Scientist: The target is a gliding motility-associated C-terminal domain-containing protein from Bacteroidota, and the sequence may be only one domain of it. Target sequence: MIQNETEETEIRQPTFSIPNIFTPNGDNINDFFVIEQIPDIESSHLYIYNLSGRVLYEKMNYKNDWNGNHLPDGVYLYIYKFIYKGNEFIRKGTLTIKRR
The binder is a nanobody of 126 residues, numbered straight along the chain. Starting sequence: QVQLQESGGGLVQAGGSLTLSCAVSGLTFSNYAFGWFRQAPGKEREFVAAIDPSGGNTYYTDSVKGRFTISRDNAKNTVFLQMNSLKPEDTAVYYCAADRGFFPQLVGKEPAYDYWGQGTQVTVSS

Backbone model:
Amino acid sequence: MIQNETEETEIRQPTFSIPNIFTPNGDNINDFFVIEQIPDIESSHLYIYNLSGRVLYEKMNYKNDWNGNHLPDGVYLYIYKFIYKGNEFIRKGTLTIKRR
Amino acid sequence: QVQLQESGGGLVQAGGSLTLSCAVSGLTFSNYAFGWFRQAPGKEREFVAAIDPSGGNTYYTDSVKGRFTISRDNAKNTVFLQMNSLKPEDTAVYYCAADRGFFPQLVGKEPAYDYWGQGTQVTVSS
Repeated sequence: MIQNETEETEIRQPTFSIPNIFTPNGDNINDFFVIEQIPDIESSHLYIYNLSGRVLYEKMNYKNDWNGNHLPDGVYLYIYKFIYKGNEFIRKGTLTIKRR
Repeated sequence: QVQLQESGGGLVQAGGSLTLSCAVSGLTFSNYAFGWFRQAPGKEREFVAAIDPSGGNTYYTDSVKGRFTISRDNAKNTVFLQMNSLKPEDTAVYYCAADRGFFPQLVGKEPAYDYWGQGTQVTVSS
């Protein structure tokens, strides 16, 4: 293990879930991309990309209110940047939009 | 304290070669992917190359394929960019960047990178 101050003093990323699928079909079940809210998130920035890397949605301080903006069913990518206890962290993943 | 420090830039004639180095400290080097980006005068910063944490996969923007090679040396905590057959349009400030949560489809996206170096100038004269 490398024992330098910076590696040992890095604030650990908090544990919370970001789903990999939602179903924005208007039935009031999973109609929005909902990221688990935890205490001490000071700010956030959500990016949604298609598989070719084109940004399709971008939101500062995401409020769990995105319904997919009529994007076709399929697989997308997200980047979720956030400030937690004064430190910036980045979560990345895939996101499936599936209405039927 | 995470630090990424580029070196090896300079002035070179077209057709020449340079090797850029990025010395990395303050993180567990083997857990990170690394990328090189560049910013020419008056342009937005653009992706150049990336290497995954294992070193097994490399990625390049089309304009540098066959001319540039990214590599990493885990024993030295250093990332390299070998630049051959340099052209005036390669003139830019070159930045290295570190990415903890590597996704191949996001290697060209600046928001995916956790830490950035200060940059090193490369100038290619005709």
Where on the target does it sit, and what holds it there?

Colleague: On a face built from β-strands, with Y47, Y49, L77, I79, K81, I90, K92, G93 and T94, plus a loop from L51 to V55. So the site is greasy and aromatic in the middle, with lysines around it. In the starting model, CDR3 does the work. D99 forms a salt bridge with target K92, and the backbones of G101 and A112 hydrogen-bond to K92 as well. F103 lies against K92 and G93, Q105 against L77, and L106 against Y49, L77, I79 and K92. K109 rests on Y49 and hydrogen-bonds to the backbone of G53, while P111 covers Y47 and I79. The structures and the effects on binding are all a prediction model's reasonable guesses; nothing here has been measured.

Scientist: The first round is Y32R/L106S. Y32 is in CDR1 with no lasting target contact, and L106 is the CDR3 leucine in the greasy patch. What happens?

Colleague: The predicted effect is strongly negative, so the starting design remains the incumbent. The model no longer settles on a dependable pose, so there are no new contacts to read. A likely reason is that serine, small and polar, cannot fill leucine's place against Y49, L77 and I79. Y32R came along too, so its share is unknown.

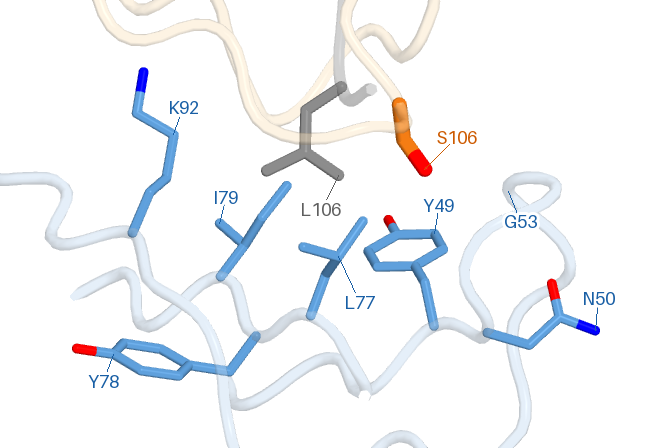
L106S laid onto the earlier design's pose, with the old side chain gray, the new one orange and target residues including Y49, L77, I79 and K92 blue. Throughout, dashed lines are the polar contacts of just the one model drawn; the text follows the consensus of the predictions, so the two can differ.

Scientist: Next is G26L/P111E. G26 is in CDR1, away from the target; P111 is in CDR3, against Y47 and I79.

Colleague: This pair is predicted to improve binding and becomes the incumbent. E111 stays on Y47, swaps I79 for Y49, and adds a hydrogen bond to Y49, which a proline side chain cannot offer. L26 only grazes target E8 and T9. Nearby, F103 now reaches L77, L106 lets go of K92, and the backbone bond to K92 passes from G101 to R100. The glutamate's new bond is a plausible source of the gain, but the two replacements are not separated.

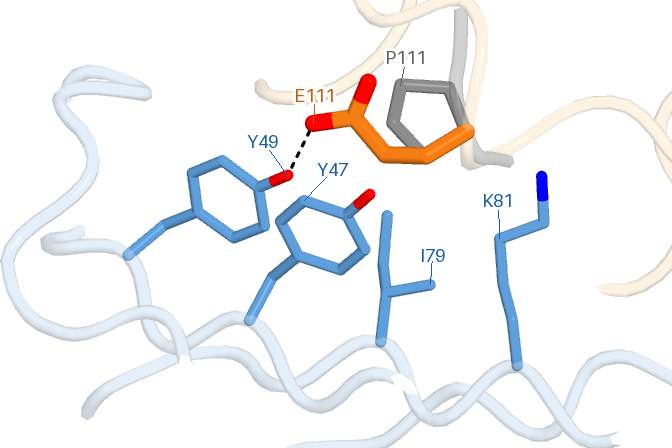
P111E beside target residues Y47, Y49, I79 and K81.

Scientist: Then L106F/Y115W. The first puts an aromatic ring in the greasy patch; the second enlarges a CDR3 tyrosine that lightly meets E8.

Colleague: The modelled complex is less likely to bind, and the incumbent stays. Yet F106 keeps Y49, L77 and I79 and adds Y78 and K92, while W115 loses only the slight contact with E8. The contacts therefore don't explain the drop. Phenylalanine's extra bulk may suit the patch poorly, but that is a guess.

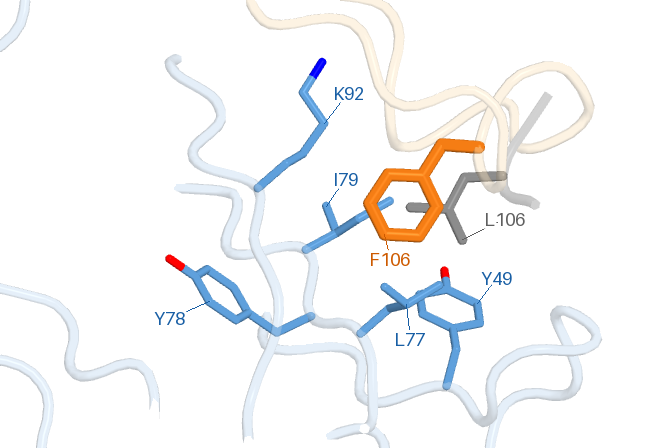
L106F beside target residues Y49, L77, Y78, I79 and K92.

Scientist: What about L26G/L27D? Both leucines are in CDR1, lightly touching E8 and T9.

Colleague: Predicted affinity hardly moves, so the pair is tolerated but not carried forward. Both residues lose their light contacts and the pose shifts. Those touches probably contribute little, at least when both are lost together.

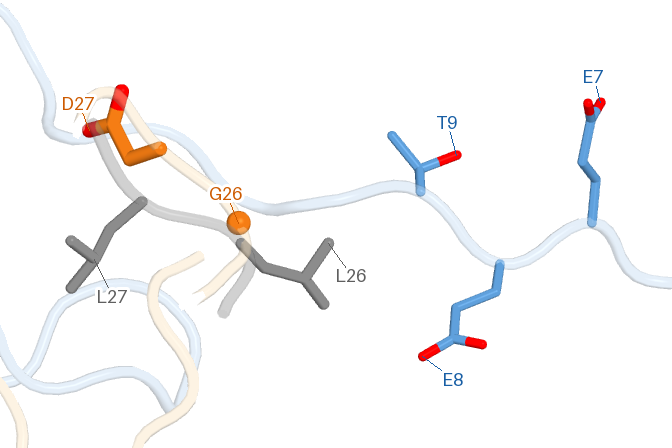
L26G and L27D beside target residues E7, E8 and T9.

Scientist: The next round is Y113L/D114M, near the end of CDR3. Y113 lightly meets I90, and D114 forms a salt bridge with K92.

Colleague: It is predicted to be severely damaging, and the incumbent is kept. No trustworthy pose remains. Methionine has neither the charge nor the polarity of aspartate, which may matter beside a lysine. Y113L changes at the same time, so the blame can't be assigned.

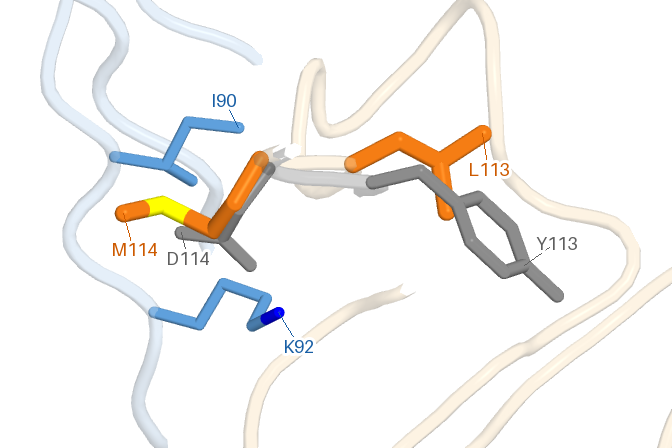
Y113L and D114M laid onto the earlier design's pose, beside target residues I90 and K92.

Scientist: And F29Y/Y115F? F29 is in CDR1 without a lasting contact; Y115 is the tyrosine that lightly meets E8.

Colleague: By the model, binding is about as likely as before, and the incumbent stands. Residue 29 remains clear of the target, F115 gives up the touch on E8, and the pose shifts. Neither position appears to carry much of the interface.

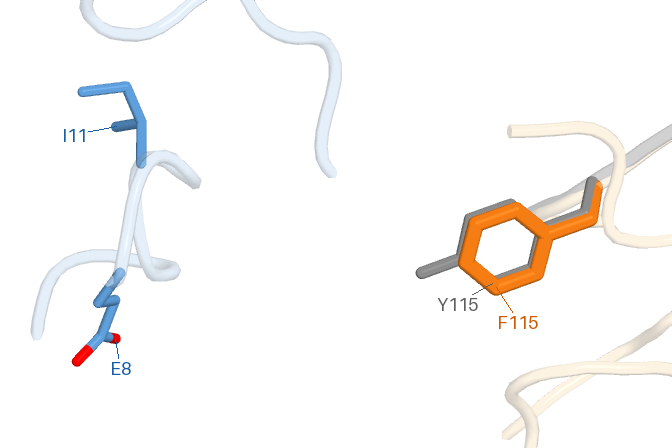
Y115F beside target residues E8 and I11.

Scientist: Now four replacements together: T28N/D99G/G101K/K109Q. T28 is a CDR1 residue off the interface. The others are in CDR3: D99 with its salt bridge to K92, G101 lightly against K92, and K109 on Y49 and bonded to the backbone of G53.

Colleague: Predicted affinity falls steeply, and the incumbent is unchanged. The pose is lost. Around K92 the set removes a negative charge at 99 and brings in a positive one at 101, so repulsion is a reasonable suspicion. K109Q also removes a charge, and the round cannot rank the four.

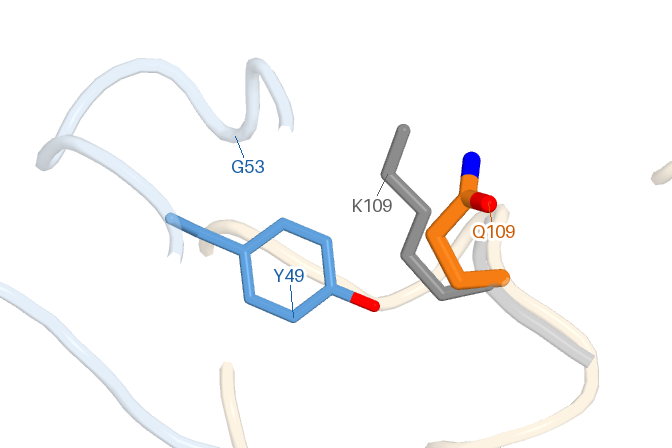
K109Q laid onto the earlier design's pose, beside target residues Y49 and G53.

Scientist: F103T/E111D is next, both in CDR3. F103 covers L77, K92 and G93; E111 sits on Y47 and Y49 and bonds to Y49.

Colleague: The model expects much weaker binding, and the incumbent holds. T103 keeps only faint contact with L77 and K92. D111 stays on Y47 but trades Y49 for a salt bridge with K81. L27 and Y32 also pick up contacts with E10, including a hydrogen bond from Y32. These additions evidently don't compensate, perhaps because small threonine covers so much less than phenylalanine.

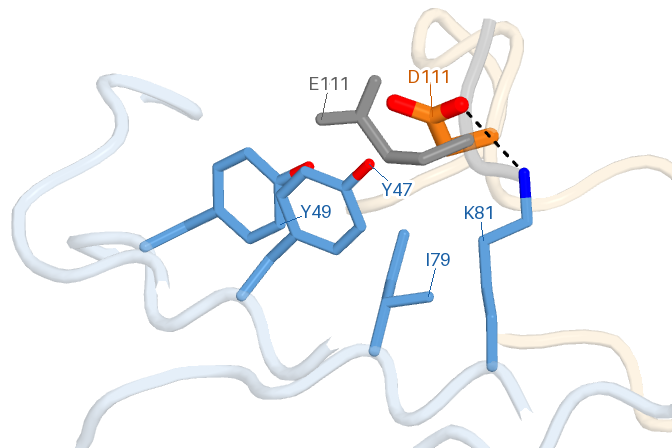
E111D beside target residues Y47, Y49, I79 and K81.

Scientist: Consider F103A/L106I, which trims the aromatic at 103 and reshapes the leucine at 106.

Colleague: This is predicted to impair binding greatly, so nothing is carried forward. The model finds no reliable pose. Alanine is far too small to replace the ring over L77, K92 and G93, which is the simplest inference. Isoleucine is as greasy as leucine but shaped differently, and its part remains open.

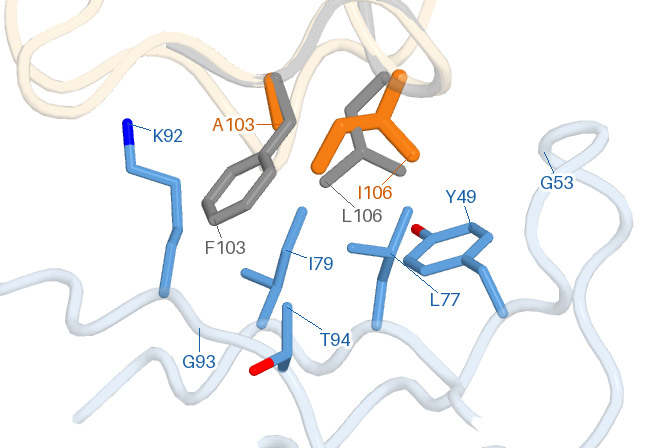
F103A and L106I beside target residues including Y49, L77, I79, K92 and G93.

Scientist: F29V/F103L puts an aliphatic side chain at 103 instead, along with a change at the contact-free CDR1 position 29.

Colleague: The predicted effect is negative, and the incumbent remains. L103 still lies on K92 and G93 but no longer reaches L77, and the pose shifts. The loss of an aromatic ring at 103 may be the cause, since V29 meets nothing on the target.

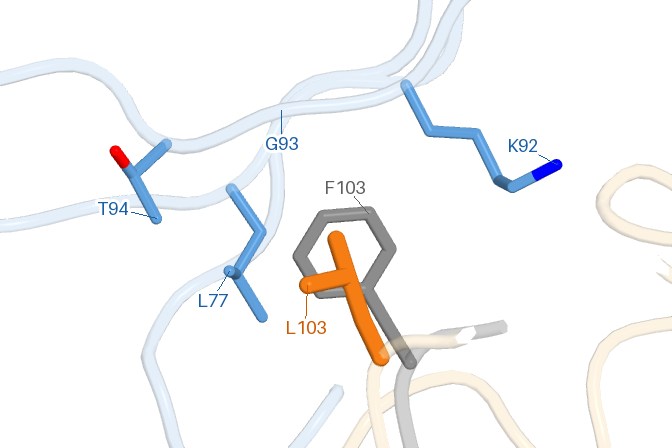
F103L beside target residues L77, K92, G93 and T94.

Scientist: T28S/F29L stays entirely within CDR1, at two positions without lasting contacts.

Colleague: No real change is predicted: the pair is tolerated, and the incumbent stays. Neither residue makes a lasting contact before or after, although the pose shifts. That fits a stretch lying outside the main interface.

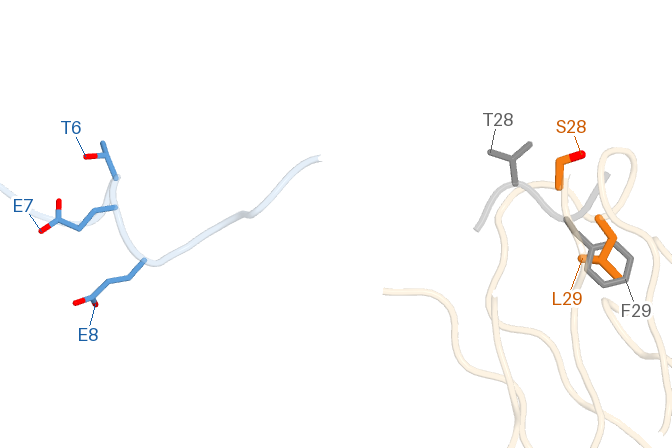
T28S and F29L beside target residues T6, E7 and E8.

Scientist: The next round is F103Y/D114N. One adds a hydroxyl to the ring at 103; the other takes the charge off the residue bridging to K92.

Colleague: The pair is predicted to be advantageous and becomes the new incumbent. Y103 keeps the ring on L77, K92 and G93. N114 loses the salt bridge and only skims I90, while the backbone of G101 regains its hydrogen bond to K92 and the pose shifts. So the charge at 114 seems dispensable in this setting, but the contacts don't show which replacement brings the gain.

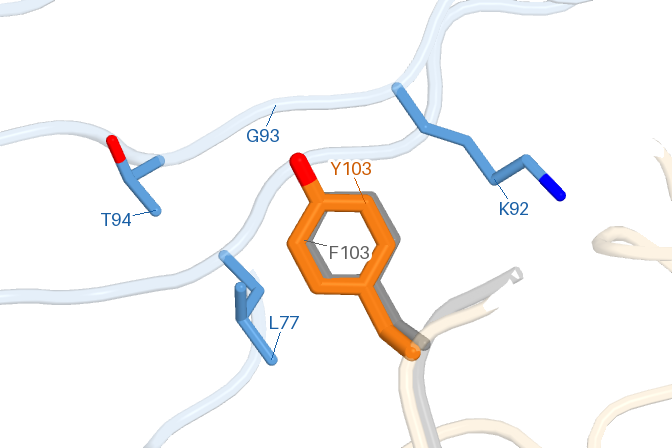
F103Y beside target residues L77, K92, G93 and T94.

Scientist: From there, R100K/Y103W/K109I/Y113I, all in CDR3. R100 touches E7 and bonds to K92 through its backbone; the other three keep the roles already described.

Colleague: The design is much less likely to bind, by the model, and the incumbent survives. K100 keeps the backbone bond but loses E7. W103 gains T94 and loses L77. I109 still covers Y49 and now G53, but it cannot make the side-chain hydrogen bond to G53's backbone. I113 skims I90 as before, and E111 loses its packing against Y49. Losing the polar end at 109 is one likely contributor among several.

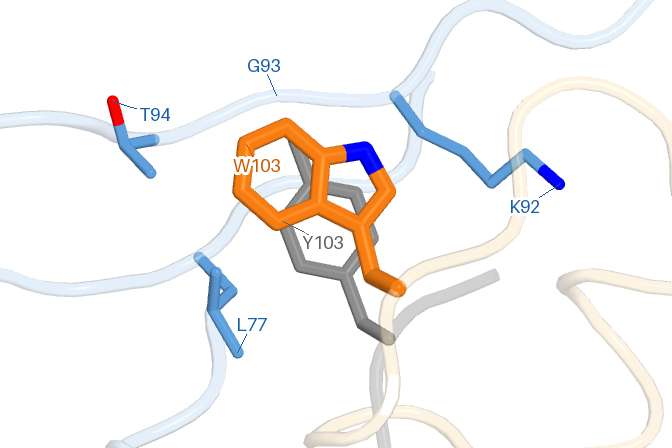
Y103W beside target residues L77, K92, G93 and T94.

Scientist: Now N31D/G56D/G101D/K109R. N31 in CDR1 and G56 in CDR2 make no lasting contact. G101 bonds to K92 through its backbone, and K109 holds Y49 and G53.

Colleague: Predicted affinity rises, and this set is the new incumbent. The listed contacts hardly explain it: D101 keeps the backbone bond, R109 keeps both of lysine's contacts, and D31 and D56 stay clear of the target. R100 even loses its backbone bond to K92 as the pose shifts. An added negative charge near K92 could help, but four replacements share the result.

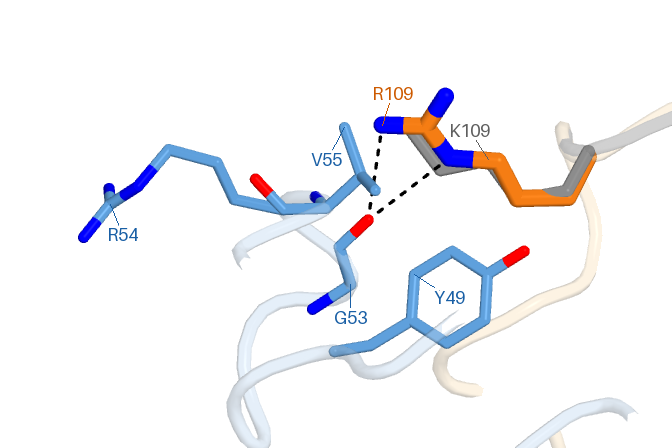
K109R beside target residues Y49, G53, R54 and V55.

Scientist: D99W/D101N removes both acids near K92. What does the model say?

Colleague: It predicts a severe loss of binding, and the incumbent stays. W99 lies against K92 without a salt bridge, and N101 drops its backbone bond to a faint touch. R100 regains a backbone bond to K92, which does not make up the difference. Losing two negative charges beside a lysine is the likely reason, though the two are not separated.

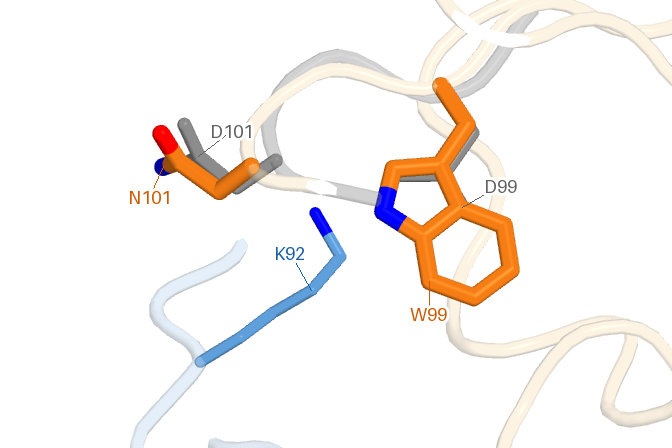
D99W and D101N beside target residue K92.

Scientist: Last, Y103F/R109K/E111P/N114D, which puts the starting residues back at four CDR3 positions.

Colleague: That is predicted to be damaging, so the incumbent is final. F103 keeps all of tyrosine's contacts, K109 keeps arginine's and adds G53, and D114 only skims I90, without its old salt bridge. The clear loss is at 111, where proline keeps Y47 and I79 but gives up Y49 and its hydrogen bond. That may explain the fall, though four changes move together.

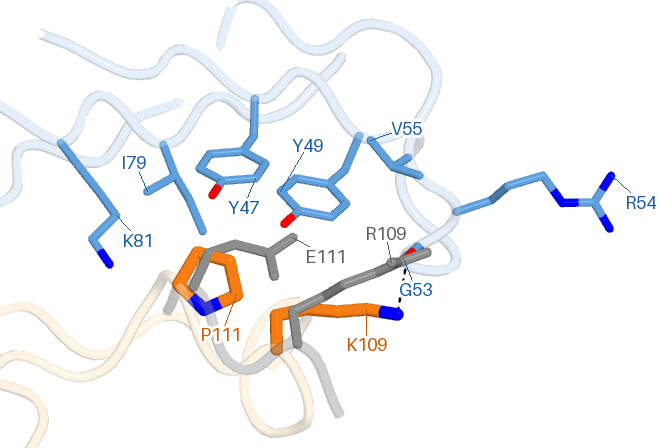
R109K and E111P beside target residues including Y47, Y49, G53, I79 and K81.

Scientist: So which design is best overall, and how does it differ from the start?

Colleague: The incumbent from the N31D/G56D/G101D/K109R round, which also carries G26L, P111E, F103Y and D114N. It is predicted to bind far better than the start. Final sequence: QVQLQESGGGLVQAGGSLTLSCAVSLLTFSDYAFGWFRQAPGKEREFVAAIDPSGDNTYYTDSVKGRFTISRDNAKNTVFLQMNSLKPEDTAVYYCAADRDFYPQLVGREEAYNYWGQGTQVTVSS

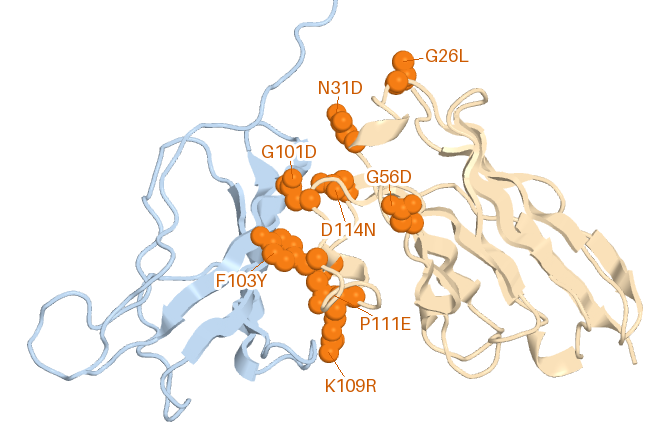
The whole final complex, with the target pale blue, the binder pale orange and the side chains that differ from the start as orange spheres.

Scientist: What does this target want from a binder?

Colleague: The predictions favor a CDR3 that pairs acids with K92 and covers the greasy strands. At 99, keep the aspartate: both rounds that remove it fall sharply, though never alone. At 101, aspartate sits in the best design, while lysine and asparagine appear only in poor rounds.

At 103, favor phenylalanine or tyrosine. Threonine, alanine, leucine and even the larger tryptophan all come with losses. At 106, keep leucine, since serine, isoleucine and phenylalanine each accompany a drop. At 109, a long basic side chain, lysine or arginine, can reach Y49 and the backbone of G53; glutamine and isoleucine fare badly in their mixed rounds. At 111, glutamate looks best for Y47 and Y49, ahead of the shorter aspartate or proline.

Position 114 accepts aspartate or asparagine, but methionine appears in a failing pair. The CDR1 positions 26 to 29 have little predicted influence, so effort is better spent on CDR3. Above all, avoid stripping acids from around K92 or shrinking the side chains over the greasy patch. Most of these replacements were tried in company, so each lesson is a lead for single-change tests, not a settled rule.